The target was a membrane-binding protein from Leptospira, or possibly one domain of it: MDNDPEISLGLESTYFYKGQKFSGKMKSIHPNGTIRITSFLNGLEDGPTIDIFPDGQRSAEYFYKQGKRTGIHRGWYENGKARFQYSYQDDLAVGDHWEWHEDGKVYRYAKFENGINVGTKVWRKDGKIYSNYTYSPERLYGVIGSKLCFKLKGDETNKKTIINP

The starting design was an 86-residue minibinder: MELDRKFEFEIDGYELEVTIGEDKKKKDDDDDDDDDDRIYNFTVYLVGSPPKRKFRFQIRNGDPSTLYRVAIAVAMAAYKEFKKLE

Predicted complex (target, then binder):
Amino acid sequence: MDNDPEISLGLESTYFYKGQKFSGKMKSIHPNGTIRITSFLNGLEDGPTIDIFPDGQRSAEYFYKQGKRTGIHRGWYENGKARFQYSYQDDLAVGDHWEWHEDGKVYRYAKFENGINVGTKVWRKDGKIYSNYTYSPERLYGVIGSKLCFKLKGDETNKKTIINP
Amino acid sequence: MELDRKFEFEIDGYELEVTIGEDKKKKDDDDDDDDDDRIYNFTVYLVGSPPKRKFRFQIRNGDPSTLYRVAIAVAMAAYKEFKKLE
Repeated sequence: MDNDPEISLGLESTYFYKGQKFSGKMKSIHPNGTIRITSFLNGLEDGPTIDIFPDGQRSAEYFYKQGKRTGIHRGWYENGKARFQYSYQDDLAVGDHWEWHEDGKVYRYAKFENGINVGTKVWRKDGKIYSNYTYSPERLYGVIGSKLCFKLKGDETNKKTIINP
Repeated sequence: MELDRKFEFEIDGYELEVTIGEDKKKKDDDDDDDDDDRIYNFTVYLVGSPPKRKFRFQIRNGDPSTLYRVAIAVAMAAYKEFKKLE
């Protein structure tokens, strides 16, 4: 060892990481064995970010374009079944958003238009609808924050849709 | 919560590994400098090459949530130095 140089890199400023733009992949390894692989282009997240369970299975995938969420983001349980699927464009939620229980049955569906939730359905683990609402501007500020206003059981769900104009 | 302490990078075909160690150094407990409580040591290796060269870098009282940015910076700096030596 004594003849092996240890090269110490000193940055002159107090900001040891300032101004450097990285392109490539960074693999972050947590002590518990989980792994995240992040793609960068010119210092910003760009391309896929992949989360990996300690056993090597993919636990999630996310996509970015210059630091903003884009595309379809997915997650899985350790048993390999889907956990979530979200869609984004320029950091805004768009389209269909799904969540499942670990047995593969749907748990939640939400539809977004330009970042705005325009409708949500929630199912119980037995497959019965627990909650169902569509966007209504007159109702969002007075009721939606309270689950006490529409706790649904069985066939209490309303009609098909109330479409956001 | 435990922080990520090991990072691997691929830069221009080179694979680099950065590991982070933490030293907690207190001189005493008077109206001391809290700024001296945490020292993070970054060690950078070129993966798969003869292990005679490594780079070490140290910061004091860095924000734990941003250590990955320091890991990026030291990996890039070490890569440039590895290129010079080869």

The binder met the site along two strands and a helix. Its strand 1 paired with the target strand bearing K27 and I29, and its strand 4 with the one bearing E6 and I7. Its helix 1 lay over a largely hydrophobic surface formed by target F16, Y17, F22, M26 and F40. Every structure and every effect on binding was computed, not measured. Each design was compared with the baseline, the best design up to that point.

The first design carried E8I in strand 1, where the glutamate lay against target K27 and I29 and formed a salt bridge with K27. The change was predicted to be tolerated, with no gain, and was not kept. Isoleucine preserved the packing and the backbone hydrogen bond to K27, which suggested that the salt bridge was dispensable.

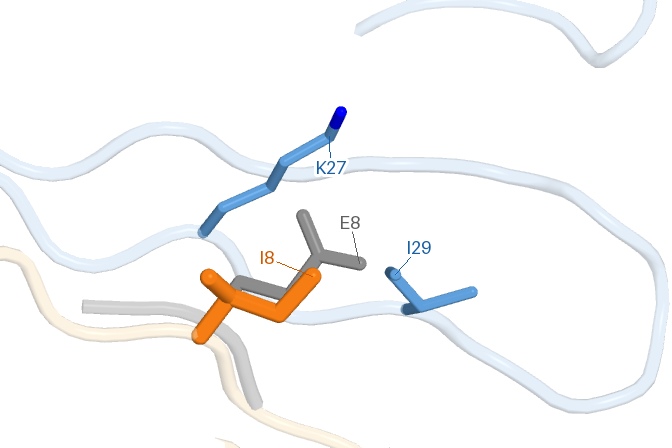
E8I beside target K27 and I29, with the old side chain gray, the new one orange and target residues blue. Each close-up shows one of several predicted models, with close polar atoms joined by dashes; the text goes by what most predictions agree on, which may be fewer bonds.

F9D was paired with K52L. Binder F9, in strand 1, rested on target F22 and M26, while loop residue K52 had no lasting contact. Predicted affinity was far lower, and the binder could not be placed reliably. A charge on a hydrophobic patch was the likely cause, although the changes were not separated.

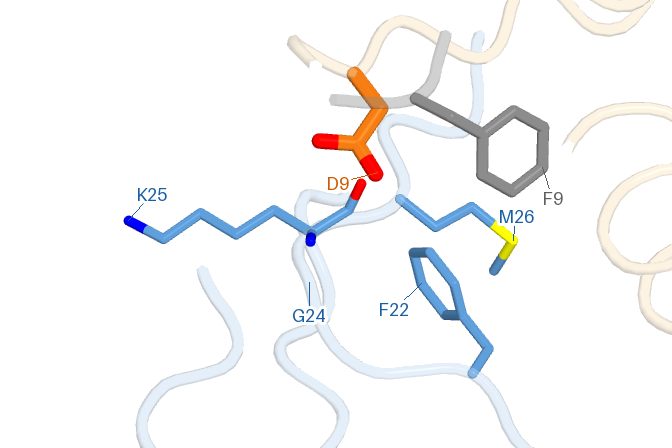
F9D, overlaid on the earlier pose, with target F22, G24, K25 and M26.

F9Y added only a hydroxyl to the ring that met target F22 and M26. This design came out behind in the prediction. Its position on the target was uncertain, perhaps because the patch could not accommodate the extra length or polarity.

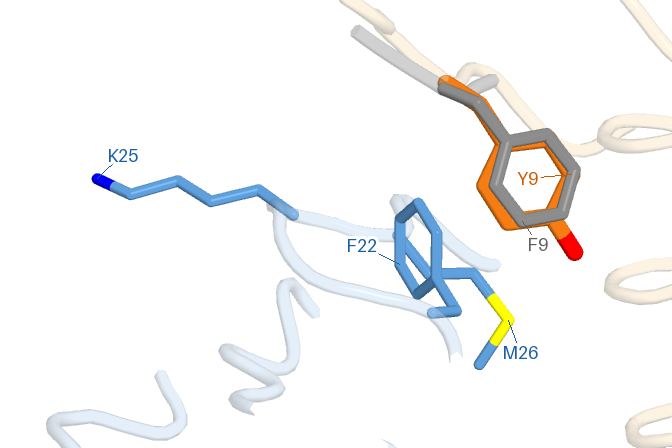
F9Y, overlaid on the earlier pose, with target F22, K25 and M26.

D4V replaced a strand 1 aspartate that lay against target S28. Predicted affinity was higher, and this design became the baseline. Valine only grazed target P31, but neighboring binder R5 gained a hydrogen bond to target S28 and packing against I29 and H30. Valine favors β-structure, so it may have helped by settling the strand.

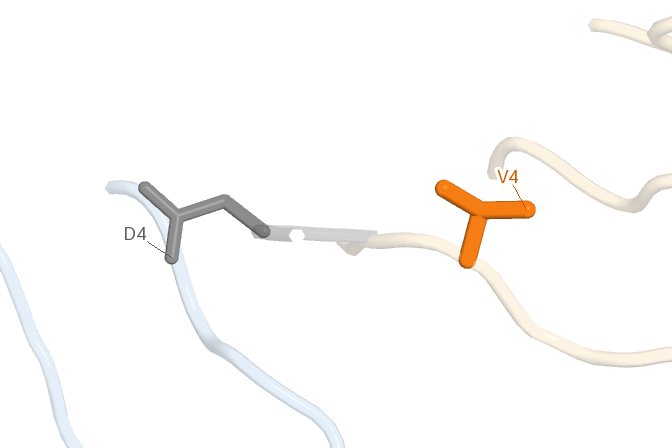
D4V, with the old binder overlaid on the new pose.

E8W and K52I altered the glutamate beside target K27 and I29 and the loop lysine, which now touched target M1. The result was expected to be a much weaker binder. Tryptophan kept the glutamate's contacts except the salt bridge, isoleucine brushed target D4, and binder R5 lost its new contacts. Either change could have disturbed the fit.

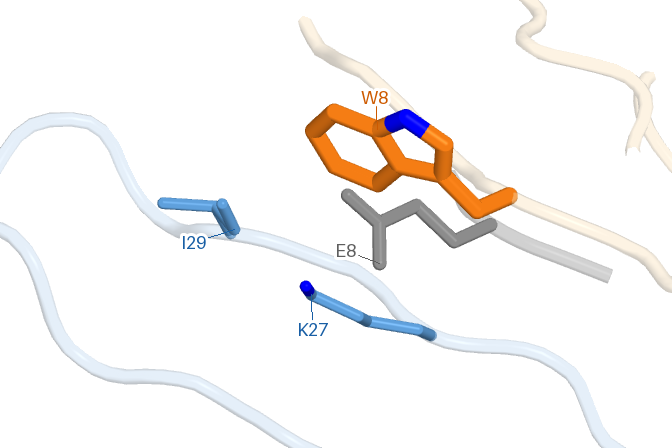
E8W with target K27 and I29.

K6N and K52N replaced two lysines, one in strand 1 against target I29 and the other against target M1. The pair was predicted to be damaging. The backbone bond at position 6 survived, but neither binder N6 nor R5 packed against I29. Asparagine probably offered too little hydrocarbon, though the lost M1 contact may also have mattered.

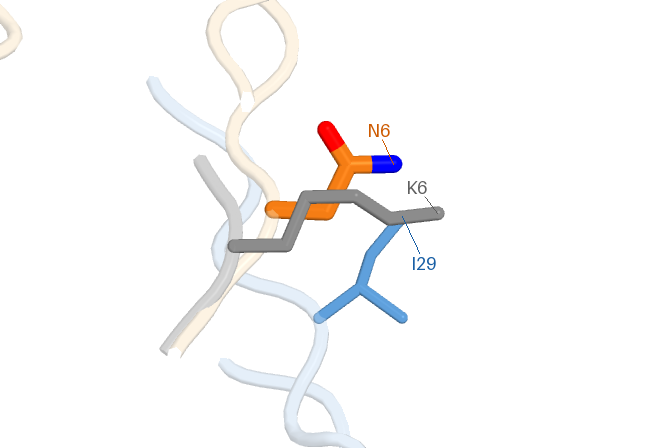
K6N with target I29.

R5K came with D63L. Binder R5 engaged target S28, I29 and H30, whereas loop residue D63 had no regular partner. The design fell far behind in the prediction and had no dependable pose. Lysine may have been a poor substitute for arginine's broad hydrogen-bonding group, or leucine may have upset the loop.

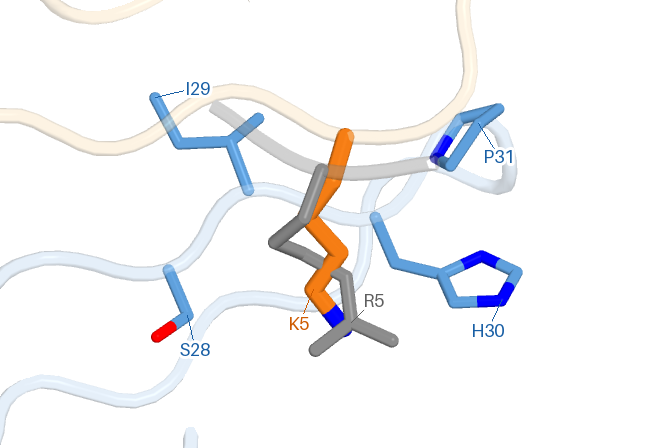
R5K with target S28, I29, H30 and P31.

R60Q removed a charge from strand 4, at a position with no consistent target contact. Predicted affinity was much lower. Glutamine found no partner either; binder F57 lost its contact with target F16, while binder K52 gained a backbone hydrogen bond to target N3. These contacts did not readily explain so large a loss.

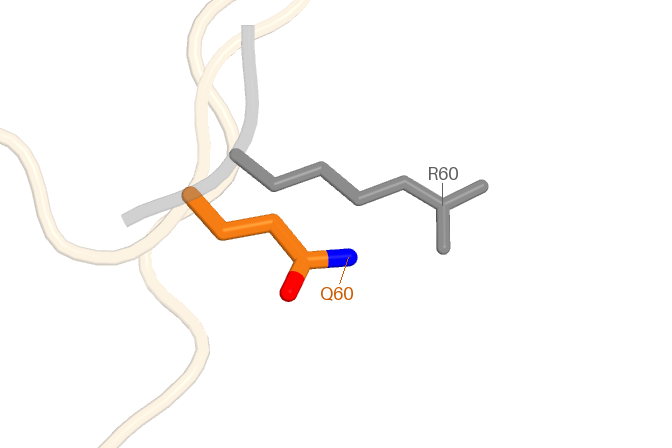
The binder change R60Q.

R5S and F9V shortened two strand 1 side chains, the arginine that engaged target S28, I29 and H30 and the phenylalanine on target F22 and M26. Together they were predicted to be severely damaging, and no reliable complex emerged. Both replacements may have been too short to reach their partners, but their effects could not be told apart.

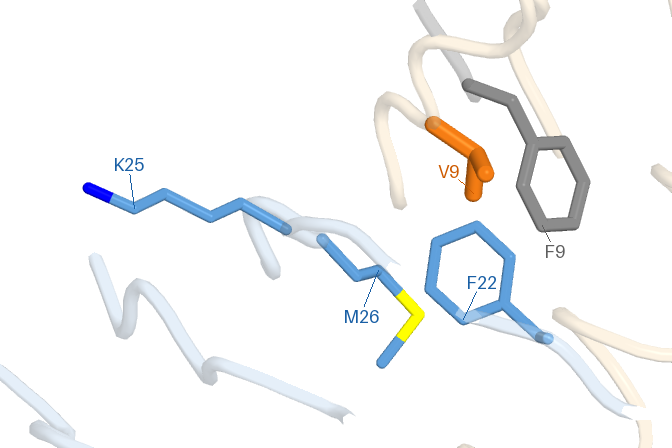
F9V with target F22, K25 and M26.

Q58K, in strand 4, replaced a glutamine that lightly touched target L9 and L11. This design was expected to be a weaker binder. Lysine made no stable contact and binder F57 left target F16, suggesting that the strand sat less snugly in this background.

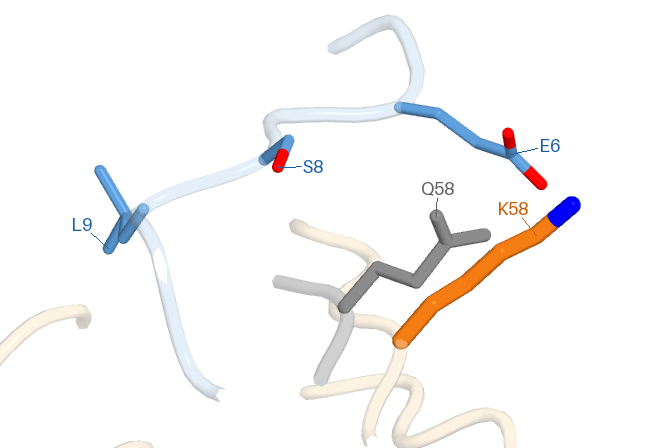
Q58K with target E6, S8 and L9.

E8M and F9Q changed adjacent strand 1 residues, one beside target K27 and I29 and the other on target F22 and M26. Predicted affinity was far lower, with the binder's placement left in doubt. Since position 8 had accepted isoleucine, polar glutamine on the hydrophobic patch was the likelier cause, though neither change was tested alone.

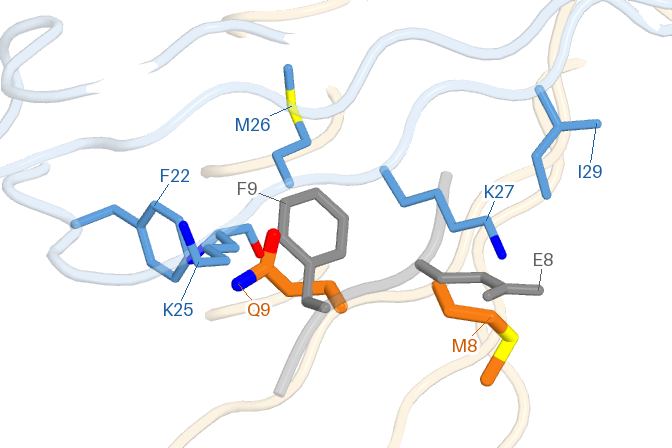
E8M and F9Q, overlaid on the earlier pose, with target F22, K25, M26, K27 and I29.

A77M lengthened a helix 1 side chain that had no persistent contact with the target. The design came out behind in the prediction. Methionine just reached target F16, while binder R56 lost its backbone hydrogen bond to target I7. In this setting, the added bulk may have nudged strand 4 away from its partner.

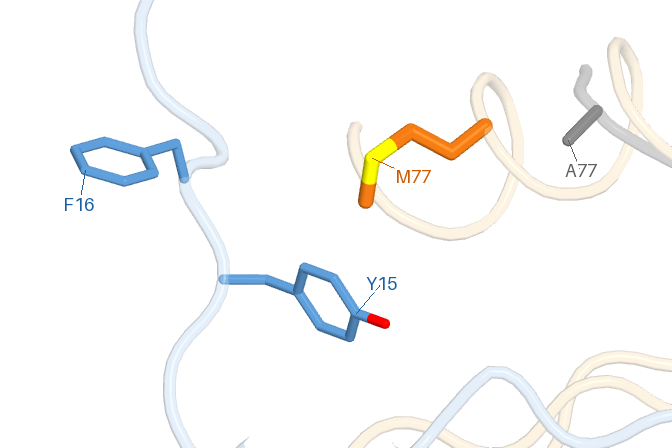
A77M with target Y15 and F16.

G62N and M76F replaced a loop glycine with no regular target partner and a helix 1 methionine lying on target K21 and F22. Predicted affinity was essentially unchanged, and the baseline stood. Asparagine found no partner, while phenylalanine kept the methionine's contacts and added target Q20. However, the binder shifted: its R56 lost the salt bridge to target E6 and the backbone bond to I7, and its F57 left target F16. Gains along the helix may have offset losses along the strand.

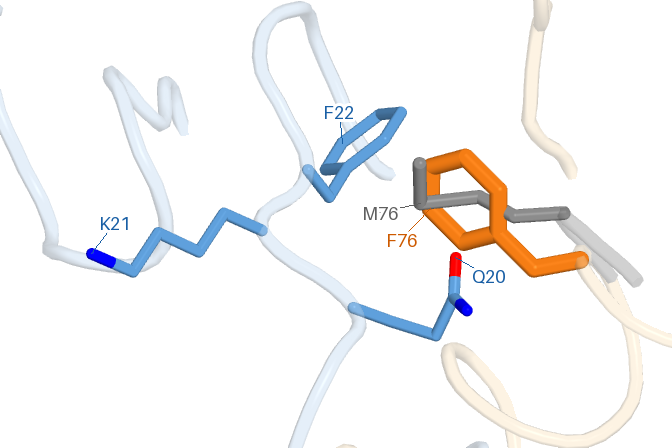
M76F with target Q20, K21 and F22.

V4F and R69Q altered the valine that grazed target P31 and a helix 1 arginine resting on target Y17. The pair came out level in the prediction and was not kept. Phenylalanine also only grazed P31, glutamine's contact with Y17 was faint, and binder R5 lost its hydrogen bond to target S28. Neither that bond nor close packing at position 69 appeared essential.

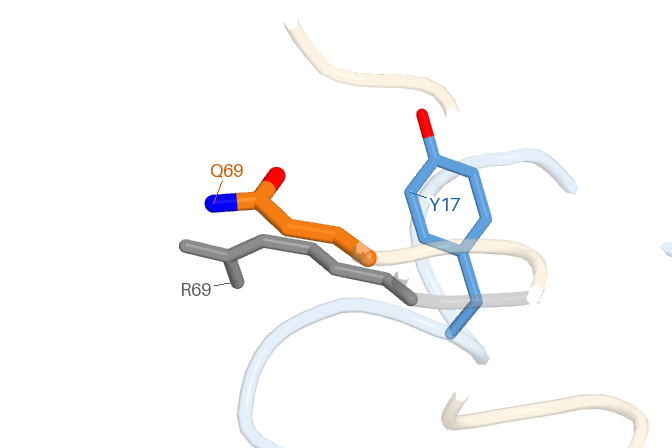
R69Q with target Y17.

F9L was combined with A77M, changing the ring on target F22 and M26 and the helix alanine that lacked a steady contact. This combination was predicted to be advantageous and became the baseline. Leucine retained both partners, methionine brushed target Y17, and binder Y68 gained a hydrogen bond to target E45. Because A77M alone had fallen behind the same baseline, leucine evidently made the difference, by itself or in concert with methionine. Nonpolar, smaller than phenylalanine and longer than valine, it may have covered the patch while letting the helix settle.

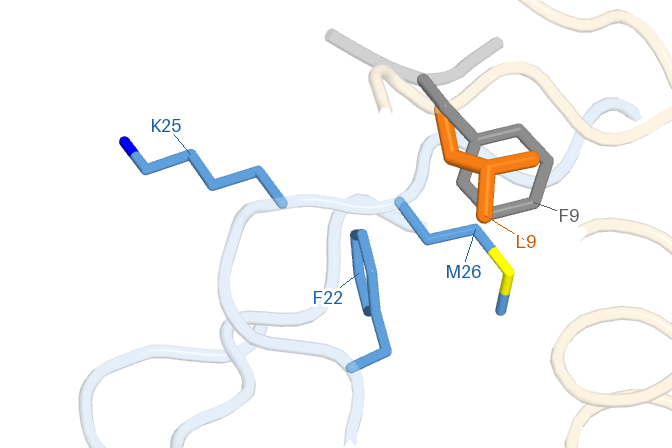
F9L with target F22, K25 and M26.

K6I and E81Y replaced the strand 1 lysine against target I29 and a helix 1 glutamate against target I7. The design came out ahead in the prediction, and both changes entered the baseline. Isoleucine kept the packing and backbone bond with I29, although binder E8 no longer touched that residue. Tyrosine lay on target P5 and hydrogen-bonded to the backbone of target N3. A strand-favoring hydrophobic neighbor for I29 and a new hold near the target's N-terminus were both plausible sources of the gain.

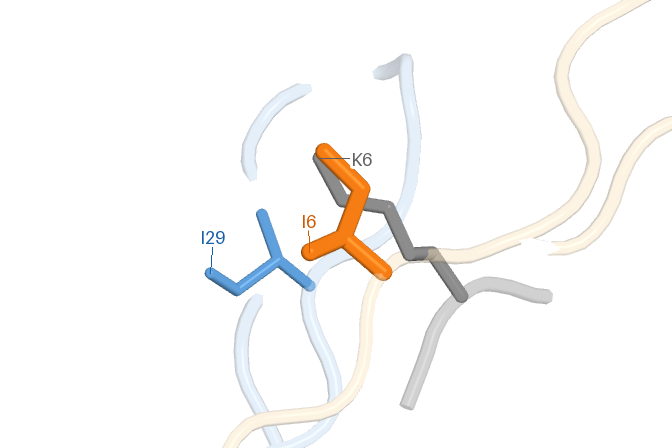
K6I with target I29.

Q58K was then tried on this baseline, where the glutamine made backbone hydrogen bonds with target I7 and L9 and both packed against and hydrogen-bonded to target S8. The change was predicted to be tolerated but was not kept. Lysine retained all of these contacts except the S8 hydrogen bond, while binder M76 lost touch with target F22. The fuller strand pairing probably made the side chain less important than before.

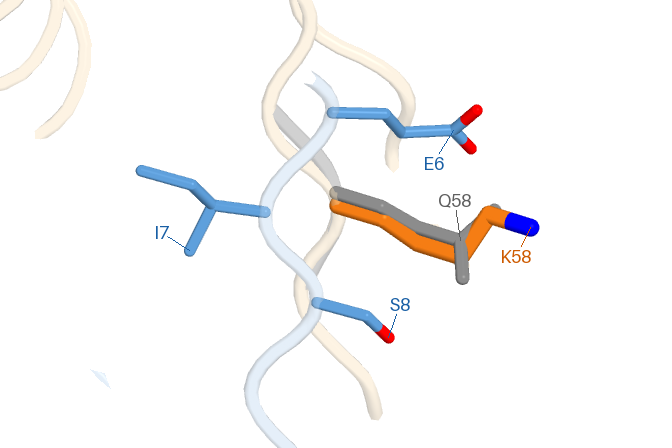
Q58K with target E6, I7 and S8.

F7K exchanged a strand 1 phenylalanine lying across target M26 and S28 for lysine. The result was expected to be a far weaker binder, and it could not be positioned with confidence. Removing the ring and bringing a charge next to M26 probably disrupted the hydrophobic center of the interface.

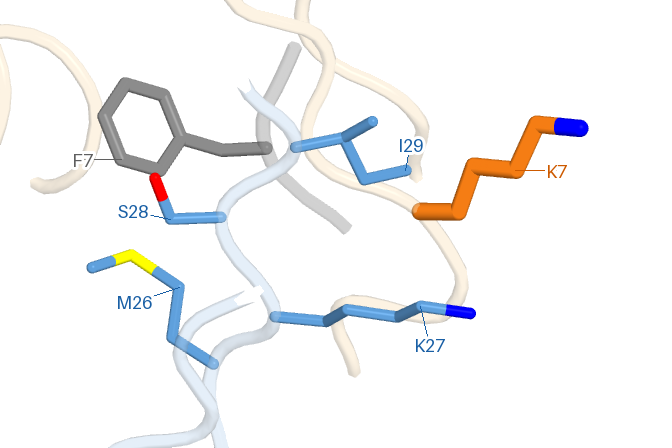
F7K, overlaid on the earlier pose, with target M26, K27, S28 and I29.

The best design overall carried D4V, K6I, F9L, A77M and E81Y: MELVRIFELEIDGYELEVTIGEDKKKKDDDDDDDDDDRIYNFTVYLVGSPPKRKFRFQIRNGDPSTLYRVAIAVAMMAYKYFKKLE

Its predicted affinity was far higher than that of the starting design, and its interface was modelled with confidence.

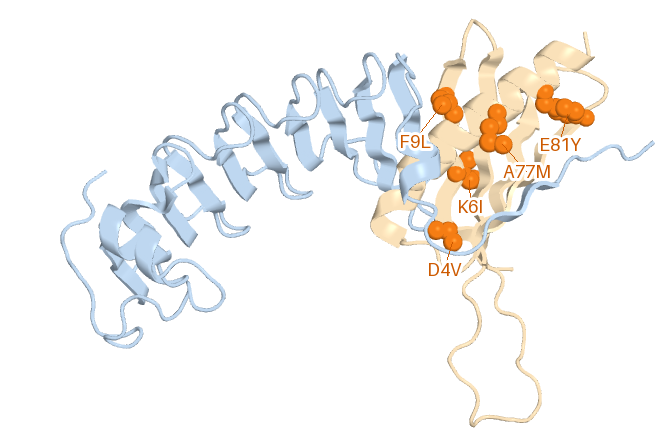
The final complex, with the target pale blue, the binder pale orange and the side chains that differ from the start as orange spheres.

The predictions favored a binder that paired with two target strands and covered the hydrophobic surface with a helix. In strand 1, binder I6 and E8 made backbone bonds to target I29 and K27, while binder F7, L9 and I11 covered the patch at target F22 and M26. The preferred pattern was a nonpolar residue at position 4, arginine at 5, isoleucine at 6, phenylalanine at 7 and leucine at 9, although several of these preferences rested on paired changes. Position 8 accepted either glutamate or isoleucine.

In strand 4, binder R56, Q58 and R60 supplied backbone bonds to target P5, I7 and L9, with binder F55 and F57 providing aromatic packing. Arginine at 60 was strongly preferred to glutamine even before it had a steady contact. The helix presented nonpolar V70, I72, A73, V74, M76 and M77 to the surface around target F16, Y17 and F22, flanked by hydrogen-bonding tyrosines at 68 and 81. The predictions argued against a charge at 7, a polar or very short side chain at 9, and, less certainly, asparagine at 6 and tryptophan at 8. Methionine at 77 was favored only in company with leucine at 9.